The target was the Bro-N domain of putative Bro-N domain-containing protein 201R from Invertebrate iridescent virus 6.

Target sequence (residues cited without a prefix): LINLKDCKEYMTITINGNEHQIKLAGIIEDPYFCGKDVCTILGYKDKEQALRKRVKSKHKKSLSELFEKKLPVVTTGNFFLGTQNELSYHEGKSIYINEPGLYNLIMSSEAPFAEQFQDMVYEKILPSIRKYG

Starting antibody Fv (heavy chain H: and light chain L:, each numbered sequentially): VH: EVQLVESGGGLVQPGRSLRLSCTASGFTFDDYFMSWVRQAPGKGLEWVAEIWNKDFVYHTEYAESVKGRFTISRDDSKSIVYLQMNSLRTEDTALYYCTRIDEEEDEETEDSYVYMDVWGKGTTVTVSS VL: DIQMTQSPSSVSASVGDRVTITCRASQSISGYLNWYQQKPGKAPKLLIYAASKLQSGVPSRFSGSGSGTDFTLTISSLQPEDFASYFCQQSYRLPLTFGGGTKVEME

Backbone model:
Amino acid sequence: LINLKDCKEYMTITINGNEHQIKLAGIIEDPYFCGKDVCTILGYKDKEQALRKRVKSKHKKSLSELFEKKLPVVTTGNFFLGTQNELSYHEGKSIYINEPGLYNLIMSSEAPFAEQFQDMVYEKILPSIRKYG
Amino acid sequence: EVQLVESGGGLVQPGRSLRLSCTASGFTFDDYFMSWVRQAPGKGLEWVAEIWNKDFVYHTEYAESVKGRFTISRDDSKSIVYLQMNSLRTEDTALYYCTRIDEEEDEETEDSYVYMDVWGKGTTVTVSS
Amino acid sequence: DIQMTQSPSSVSASVGDRVTITCRASQSISGYLNWYQQKPGKAPKLLIYAASKLQSGVPSRFSGSGSGTDFTLTISSLQPEDFASYFCQQSYRLPLTFGGGTKVEME
């Protein structure tokens, strides 16, 4: 679905010829995505409301919480949480969402490129899983 | 009216425990971060702990001097903030204020400026042999 | 931790005087600086946030300035109700820290 293999501090996605960046945290096996960056790309008008209503508490964390827990290094690399050892208060308040949280925002979006992803899931991915396992 | 009322202070011996409560009224409690700030007699202000709201997953932070001994918590259904204080020391003697943390976001930079815009009257904790 | 140093620790002034209080951070805190007023026996009261923004209900004789490490609170014409202690507080990084305070007292 999303290729994170070569990402460090952010991933880049191109939509209609425009590059967008989504800041990353965590590790490749349990990635967290900056919620505001995702909401901006998906066109949510009220980003805080979208994160509140669309993402369950278990699927989001503050950057302060992610930084404090010191995620283990078990693969080729951790995503950077920044270039410094400390977070500002403002940075630490940033809400990051895991992969299920990301999918919920995409599935709720009216953006044309999100609709393509939604159609693929509804019409191809889920039927294939039901049919073949 | 917007109000914070602390309770639970008292005189205790070193090593004992107290639980402070802060009852909030007059505003939507769930929208705000909350904190405890203390002031020893004749001294300045010291931030003790804070707890974020549900939208920020109830993250907690503590001053190094109280970490491991104090626990901040909140009950949104009752609009109450708690400070559980264990293993109390004489240097914990102070007036403990409950505070509301509000924010203003800069529209252009998205910087978040936080400040303590509402304070209670405080509850006194005295730790003495 | 970010240390906040206020000066002076006290100032004697008369009603009508211009009073200036400074606050210095041990490292840059951009504009993340608040000012509080505390009268004897009372809780602190927010005056200024984000270095220069006046809280609602605070008289316009109070103003704040500065960025980075050096900040100033100014009372343009001291009033009788302004005799109090004043504290700066940085909100750039946890733990939040206060300056040691400045007592403004009647000359």

All structures and changes in binding described here were predicted by a computational model, not observed experimentally.

Round 1 changed F to Y at position H:56, V to E at position H:57 and L to Y at position L:94. The original residues lay against K93 and I95, against K60, and against Y89, respectively. Predicted binding was unchanged, and the starting design remained the current lead. Both tyrosines kept their predecessors' partners, and H:Y56 added S62, suggesting room for these rings, while H:E57 lost K60.

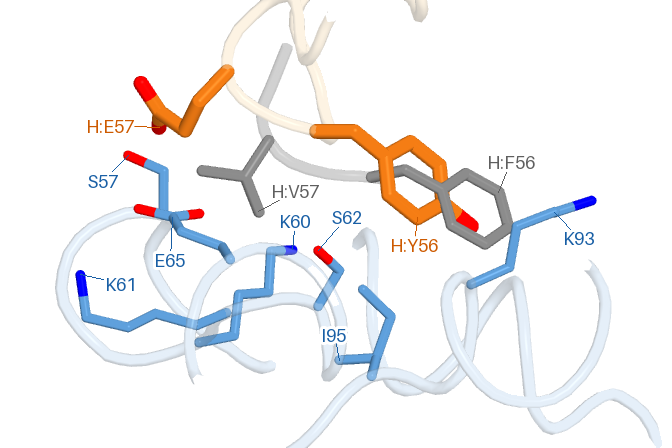
F to Y at H:56 and V to E at H:57 near K60, E65, K93 and I95, with old side chains gray, new ones orange and target residues blue. Only one of the repeated predictions is pictured each time, with dashes for its possible hydrogen bonds; the description keeps to bonds found in a majority of the models.

Round 2 changed D to N at position H:55, which had a salt bridge to R52, and V to Y at position H:57, beside K60. Predicted binding was reduced. H:Y57 hydrogen-bonded to K60 and reached S57, but H:N55 only grazed R52. Either the lost charge pair or the bulkier ring may have been responsible.

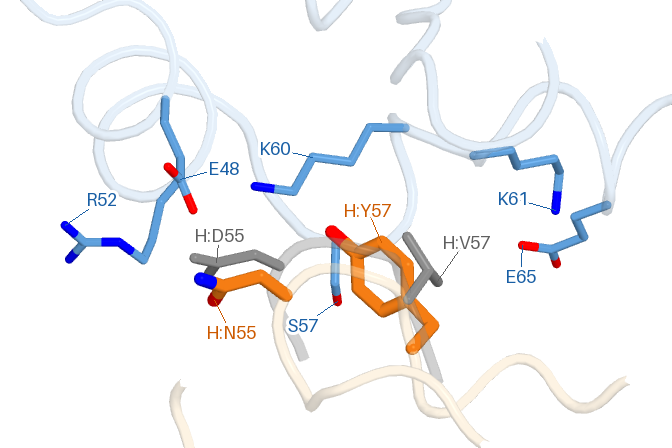
V to Y at H:57 and D to N at H:55, with R52, S57 and K60.

In round 3, F to Y at position H:56, over K93 and I95, accompanied Y to N at position L:92, which rested on S88 and bonded to the backbone of Y89. The pair was predicted to be neutral. H:Y56 kept both partners, and L:N92 lost S88 but preserved the main-chain hydrogen bond, probably the more important interaction.

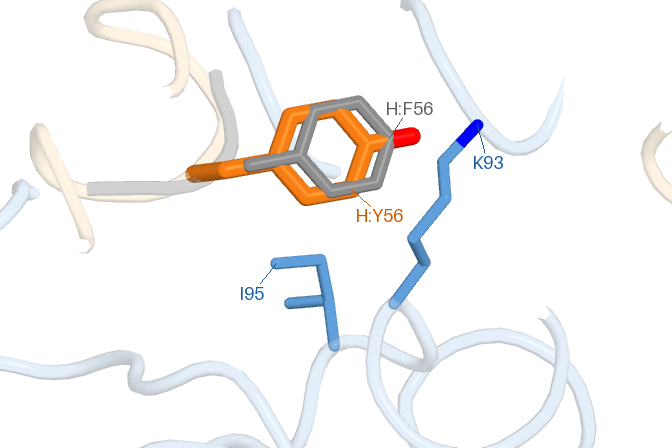
F to Y at H:56, beside K93 and I95.

Round 4 introduced E to W at position H:50, a hydrogen-bond partner of Y89, and D to W at position H:55, the partner of R52. By the model, this variant was far less likely to bind, and it could not be placed reliably on the target. Large rings in place of two acids plausibly crowded the site while removing polar interactions.

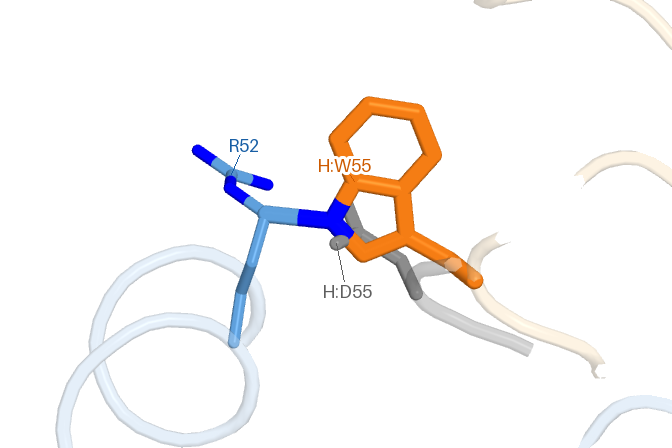
D to W at H:55, with R52.

Round 5 changed D to H at position H:111, which brushed H90, and V to D at position H:114, which leaned on Y89. Predicted binding stayed level. H:H111 remained peripheral, whereas H:D114 kept Y89 and formed a salt bridge with K93. That gain may have been offset by lost contacts from H:E110 and H:S112 to H90.

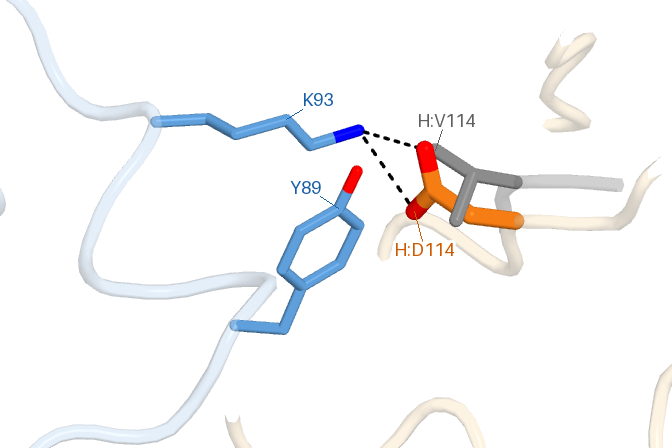
V to D at H:114, with Y89 and K93.

Round 6 combined F to Y at position H:56, D to E at position H:111 and L to F at position L:94. These sites respectively contacted K93 and I95, skimmed H90 and adjoined Y89. The edits were predicted to be neutral. H:E111 reached H90 and both rings kept their partners, but contacts with S64 and E65 were lost elsewhere, perhaps cancelling any benefit.

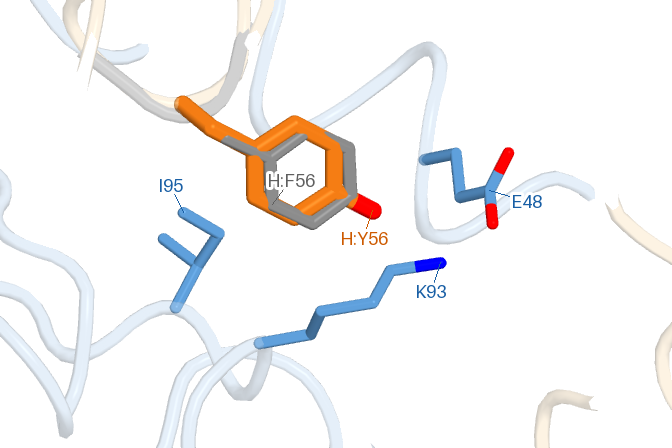
F to Y at H:56, with E48, K93 and I95.

In round 7, S to V at position L:91, marginally in contact with Y89, was paired with R to W at position L:93, which had a salt bridge to E86. Predicted binding was slightly reduced. L:V91 gained nothing, while L:W93 spread across E86, L87 and S88. This broader contact apparently did not offset the lost charge pair and the loosening around H:W52.

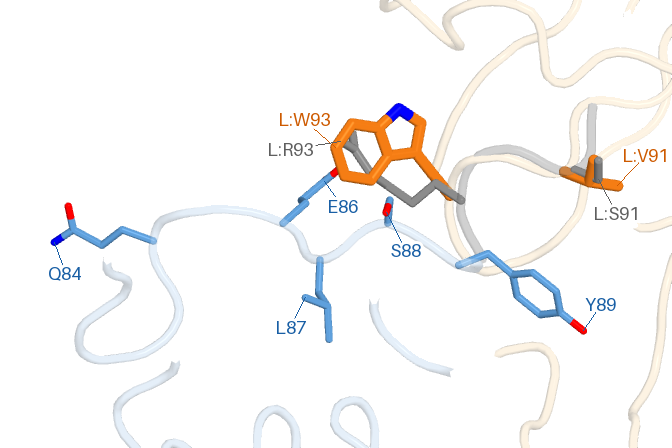
R to W at L:93 and S to V at L:91, along E86, L87, S88 and Y89.

Round 8 changed D to E at position H:111, at the edge of H90, and V to P at position H:114, against Y89. The pair was predicted to be slightly beneficial and gave the current lead. H:E111 settled against H90, H:P114 retained Y89, and H:F33 also reached that tyrosine. The longer acid and a stiffer CDR-H3 may both have helped, although their effects were not separated.

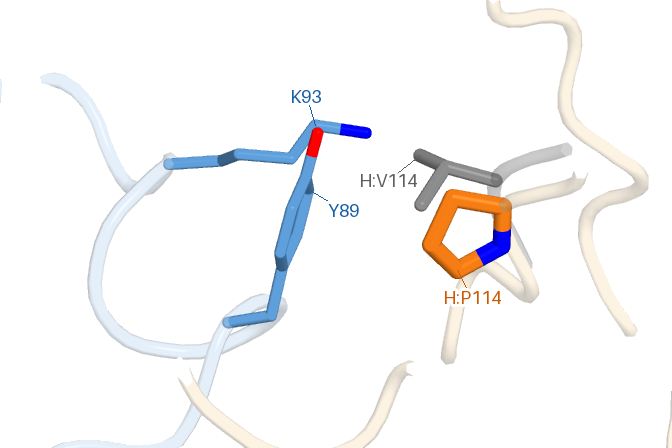
V to P at H:114, beside Y89 and K93.

On this background, round 9 changed S to K at position H:112, which hydrogen-bonded to H90 and K93, and L to R at position L:94, next to Y89. The combination was predicted to be deleterious. H:K112 paired with E48 but sat close to the like charge of K93. L:R94 still touched Y89, yet H:E50 lost its hold on that residue. Added positive charge seemed poorly suited to this patch.

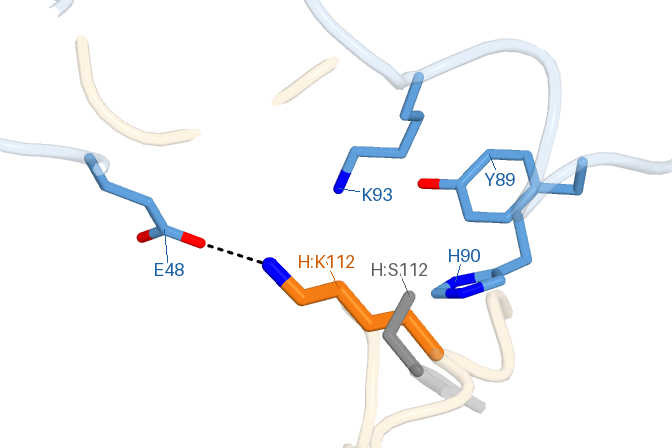
S to K at H:112, among E48, H90 and K93.

Round 10 changed F to E at position H:56, H to K at position H:59 and L to W at position L:96. Their respective partners had been K93 and I95, S64 and E65, and Y89. The model judged the variant less likely to bind. H:K59 gained a salt bridge with E68 and L:W96 kept Y89, but H:E56 lost K93, and H:W52 withdrew from S62 and S64. Poorer aromatic packing may have outweighed the new charge pair.

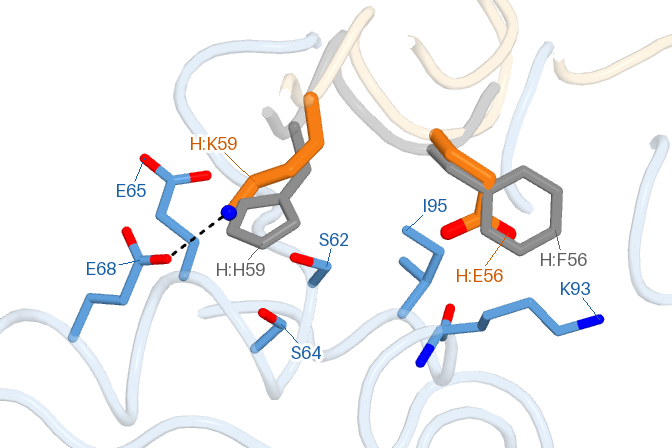
H to K at H:59 and F to E at H:56, with E65, E68, K93 and I95.

Round 11 reverted E to D at position H:111, which lay on H90, and changed L to R at position L:94, which flanked Y89. Predicted binding was greatly reduced. H:D111 scarcely reached H90, while L:R94 retained Y89 and hydrogen-bonded to S64. The contacts did not explain so large a loss, although partly burying the arginine's charge might have contributed.

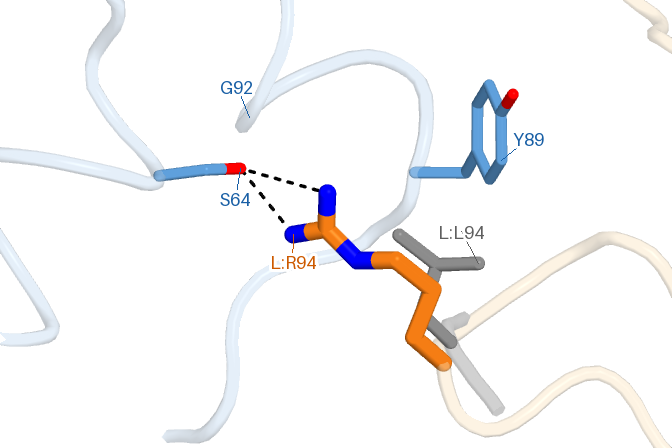
L to R at L:94, with S64, Y89 and G92.

Round 12 introduced E to V at position H:50, S to G at position H:112 and P to F at position H:114. The glutamate and proline had engaged Y89, and the serine H90 and K93. The set was predicted to be strongly deleterious, and no dependable complex emerged. Lost hydrogen bonds, a looser loop and crowding around Y89 were all possible causes.

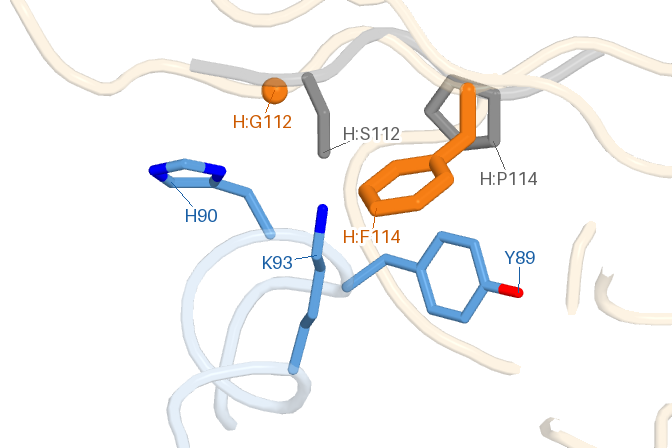
P to F at H:114 and S to G at H:112, with Y89, H90 and K93.

Round 13 changed F to L at position H:33, which contacted Y89 and K93, and E to L at position H:110, which then only skimmed H90. Predicted binding was unchanged. Neither leucine made more than glancing contact. These positions were probably secondary, although a new contact between L:Y32 and H90 may have compensated.

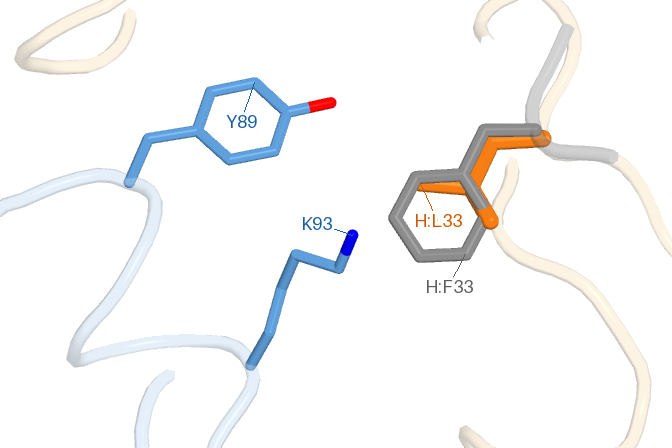
F to L at H:33, near Y89 and K93.

In round 14, V to H at position H:57, against K60, was combined with S to D at position L:30, which had no stable target contact. Predicted binding improved, and this variant became the current lead. H:H57 hydrogen-bonded to E65 and to both the side chain and backbone of S57, whereas L:D30 remained unengaged. The imidazole, able to donate and accept hydrogen bonds, was therefore the likelier contributor, though not tested alone. The bridge from H:D55 to R52 disappeared, suggesting that it was dispensable.

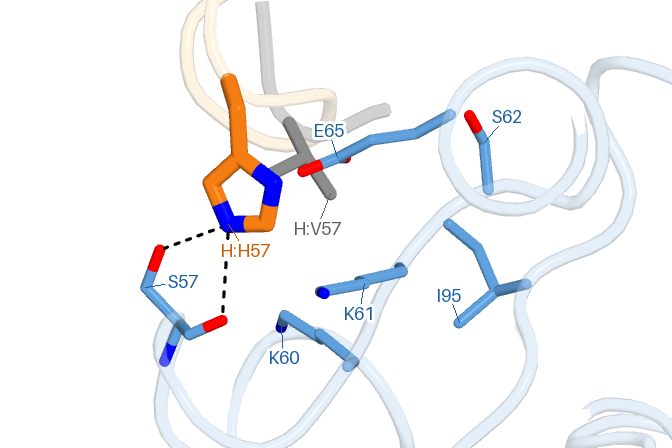
V to H at H:57, with S57, K60 and E65.

Round 15 changed F to Q at position H:33, then touching K93, and P to M at position H:114, beside Y89. The edits were predicted to be neutral. H:Q33 hydrogen-bonded to K93, and H:M114 spanned Y89 and K93. Because H:E103 and H:S112 lost their bonds to that lysine, it appeared merely to have exchanged partners.

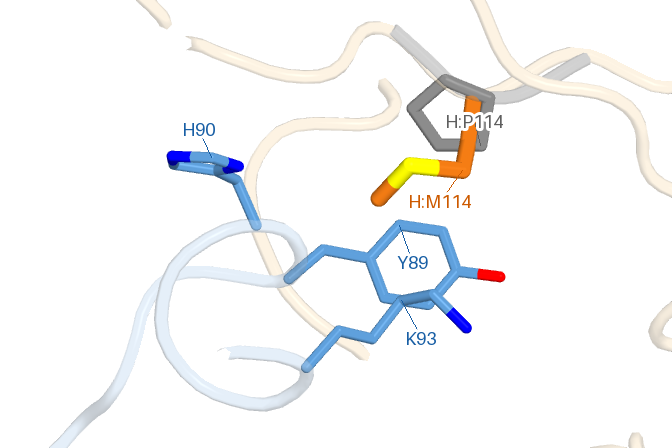
P to M at H:114, with Y89, H90 and K93.

Round 16 paired E to Q at position H:105, salt-bridged to K36, with Y to W at position L:92, which engaged S88 and the Y89 backbone. By the model, binding was about as likely as before. L:W92 preserved both interactions, while H:Q105 largely released K36, implying that this bridge contributed little.

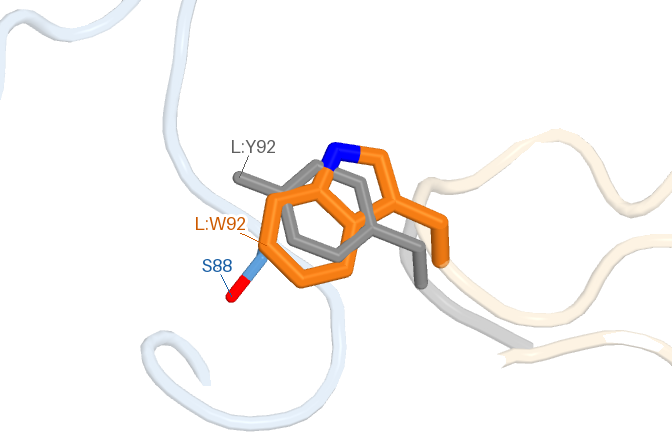
Y to W at L:92, beside S88.

Round 17 changed H to S at position H:57, bonded to S57 and E65, and Y to F at position L:92, alongside S88 and Y89. Predicted binding was reduced. L:F92 reproduced the tyrosine's contacts, but H:S57 only grazed E65. Serine was probably too short to maintain the histidine's hydrogen bonds.

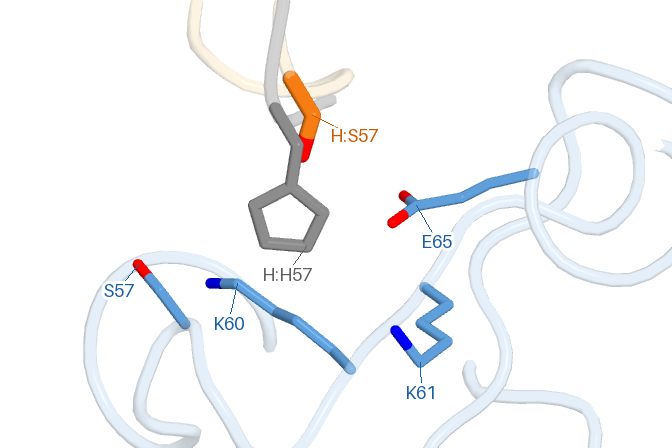
H to S at H:57, with target residues S57, K61 and E65.

Round 18 combined N to S at position H:53, F to Y at position H:56 and L to F at position L:94. The asparagine had no persistent partner, the phenylalanine touched S62, K93 and I95, and the leucine touched Y89. Predicted binding improved slightly, and all three edits entered the current lead. H:S53 stayed clear of the target, H:Y56 kept K93 and I95, L:F94 kept Y89, and H:F33 regained Y89. Since both aromatic edits had been part of a neutral set in round 6, the gain may have depended on H:S53 or on the altered background.

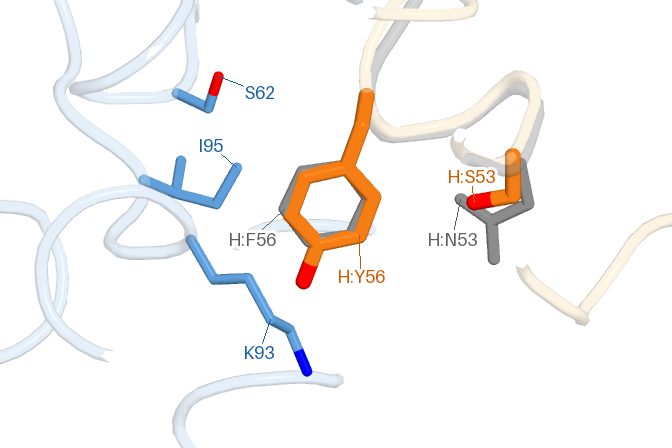
F to Y at H:56 and N to S at H:53, with S62, K93 and I95.

Round 19 changed E to K at position H:110 and R to L at position L:93, which had salt bridges to K47 and E86, respectively. The pair was predicted to be neutral and was not retained. H:K110 only brushed H90, and L:L93 lay against E86 and S88. Neither bridge seemed essential, perhaps because water competed for these charges.

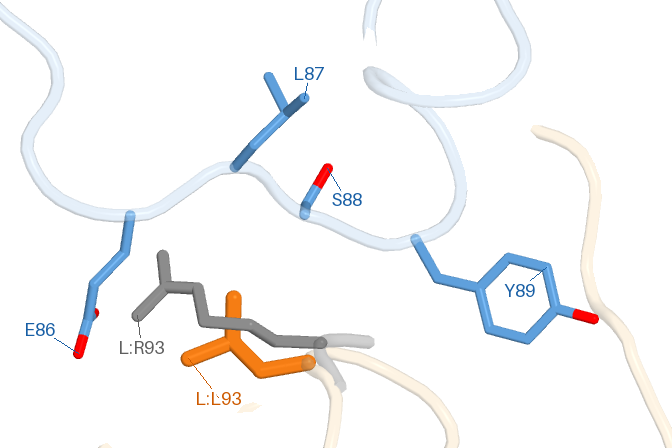
R to L at L:93, near E86 and S88.

The best design was thus that of round 18, with predicted binding greatly improved over the start. It carried H:S53, H:Y56, H:H57, H:E111, H:P114, L:D30 and L:F94, and its complex was modelled with confidence.

Final sequence: VH: EVQLVESGGGLVQPGRSLRLSCTASGFTFDDYFMSWVRQAPGKGLEWVAEIWSKDYHYHTEYAESVKGRFTISRDDSKSIVYLQMNSLRTEDTALYYCTRIDEEEDEETEESYPYMDVWGKGTTVTVSS VL: DIQMTQSPSSVSASVGDRVTITCRASQSIDGYLNWYQQKPGKAPKLLIYAASKLQSGVPSRFSGSGSGTDFTLTISSLQPEDFASYFCQQSYRFPLTFGGGTKVEME

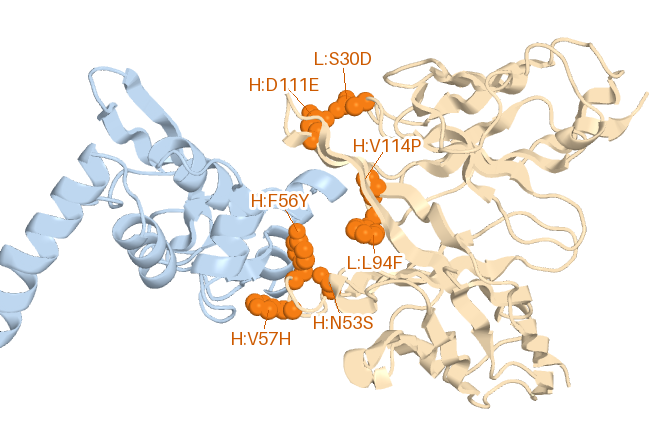
The final complex, with the target pale blue, the binder pale orange and side chains differing from the start as orange spheres.

Overall, the predictions favored a binder that enclosed Y89 and engaged the nearby H90 and K93. Around Y89, this meant a hydrogen-bonding glutamate at H:50, hydrophobic side chains at L:94 and L:96, and a main-chain bond from L:92, where several side chains served. Proline at H:114 accompanied a gain, although that site tolerated alternatives. Aromatic rings at H:52 and H:56 covered K93, a small polar serine at H:112 linked H90 and K93, and glutamate at H:111 reached H90 better than aspartate did. At H:57, the preferred designs had histidine bridging S57 and E65.

The predictions disfavored variants with arginine at L:94, hydrophobic replacements at H:50, or lysine or glycine at H:112, as well as those that replaced H:D55 or put an acid at H:56, although each of these edits came with others. Salt bridges to K36, K47 and E86 could be surrendered at little predicted cost, so preserving the packing and hydrogen bonds around Y89 appeared to matter more than adding charge pairs.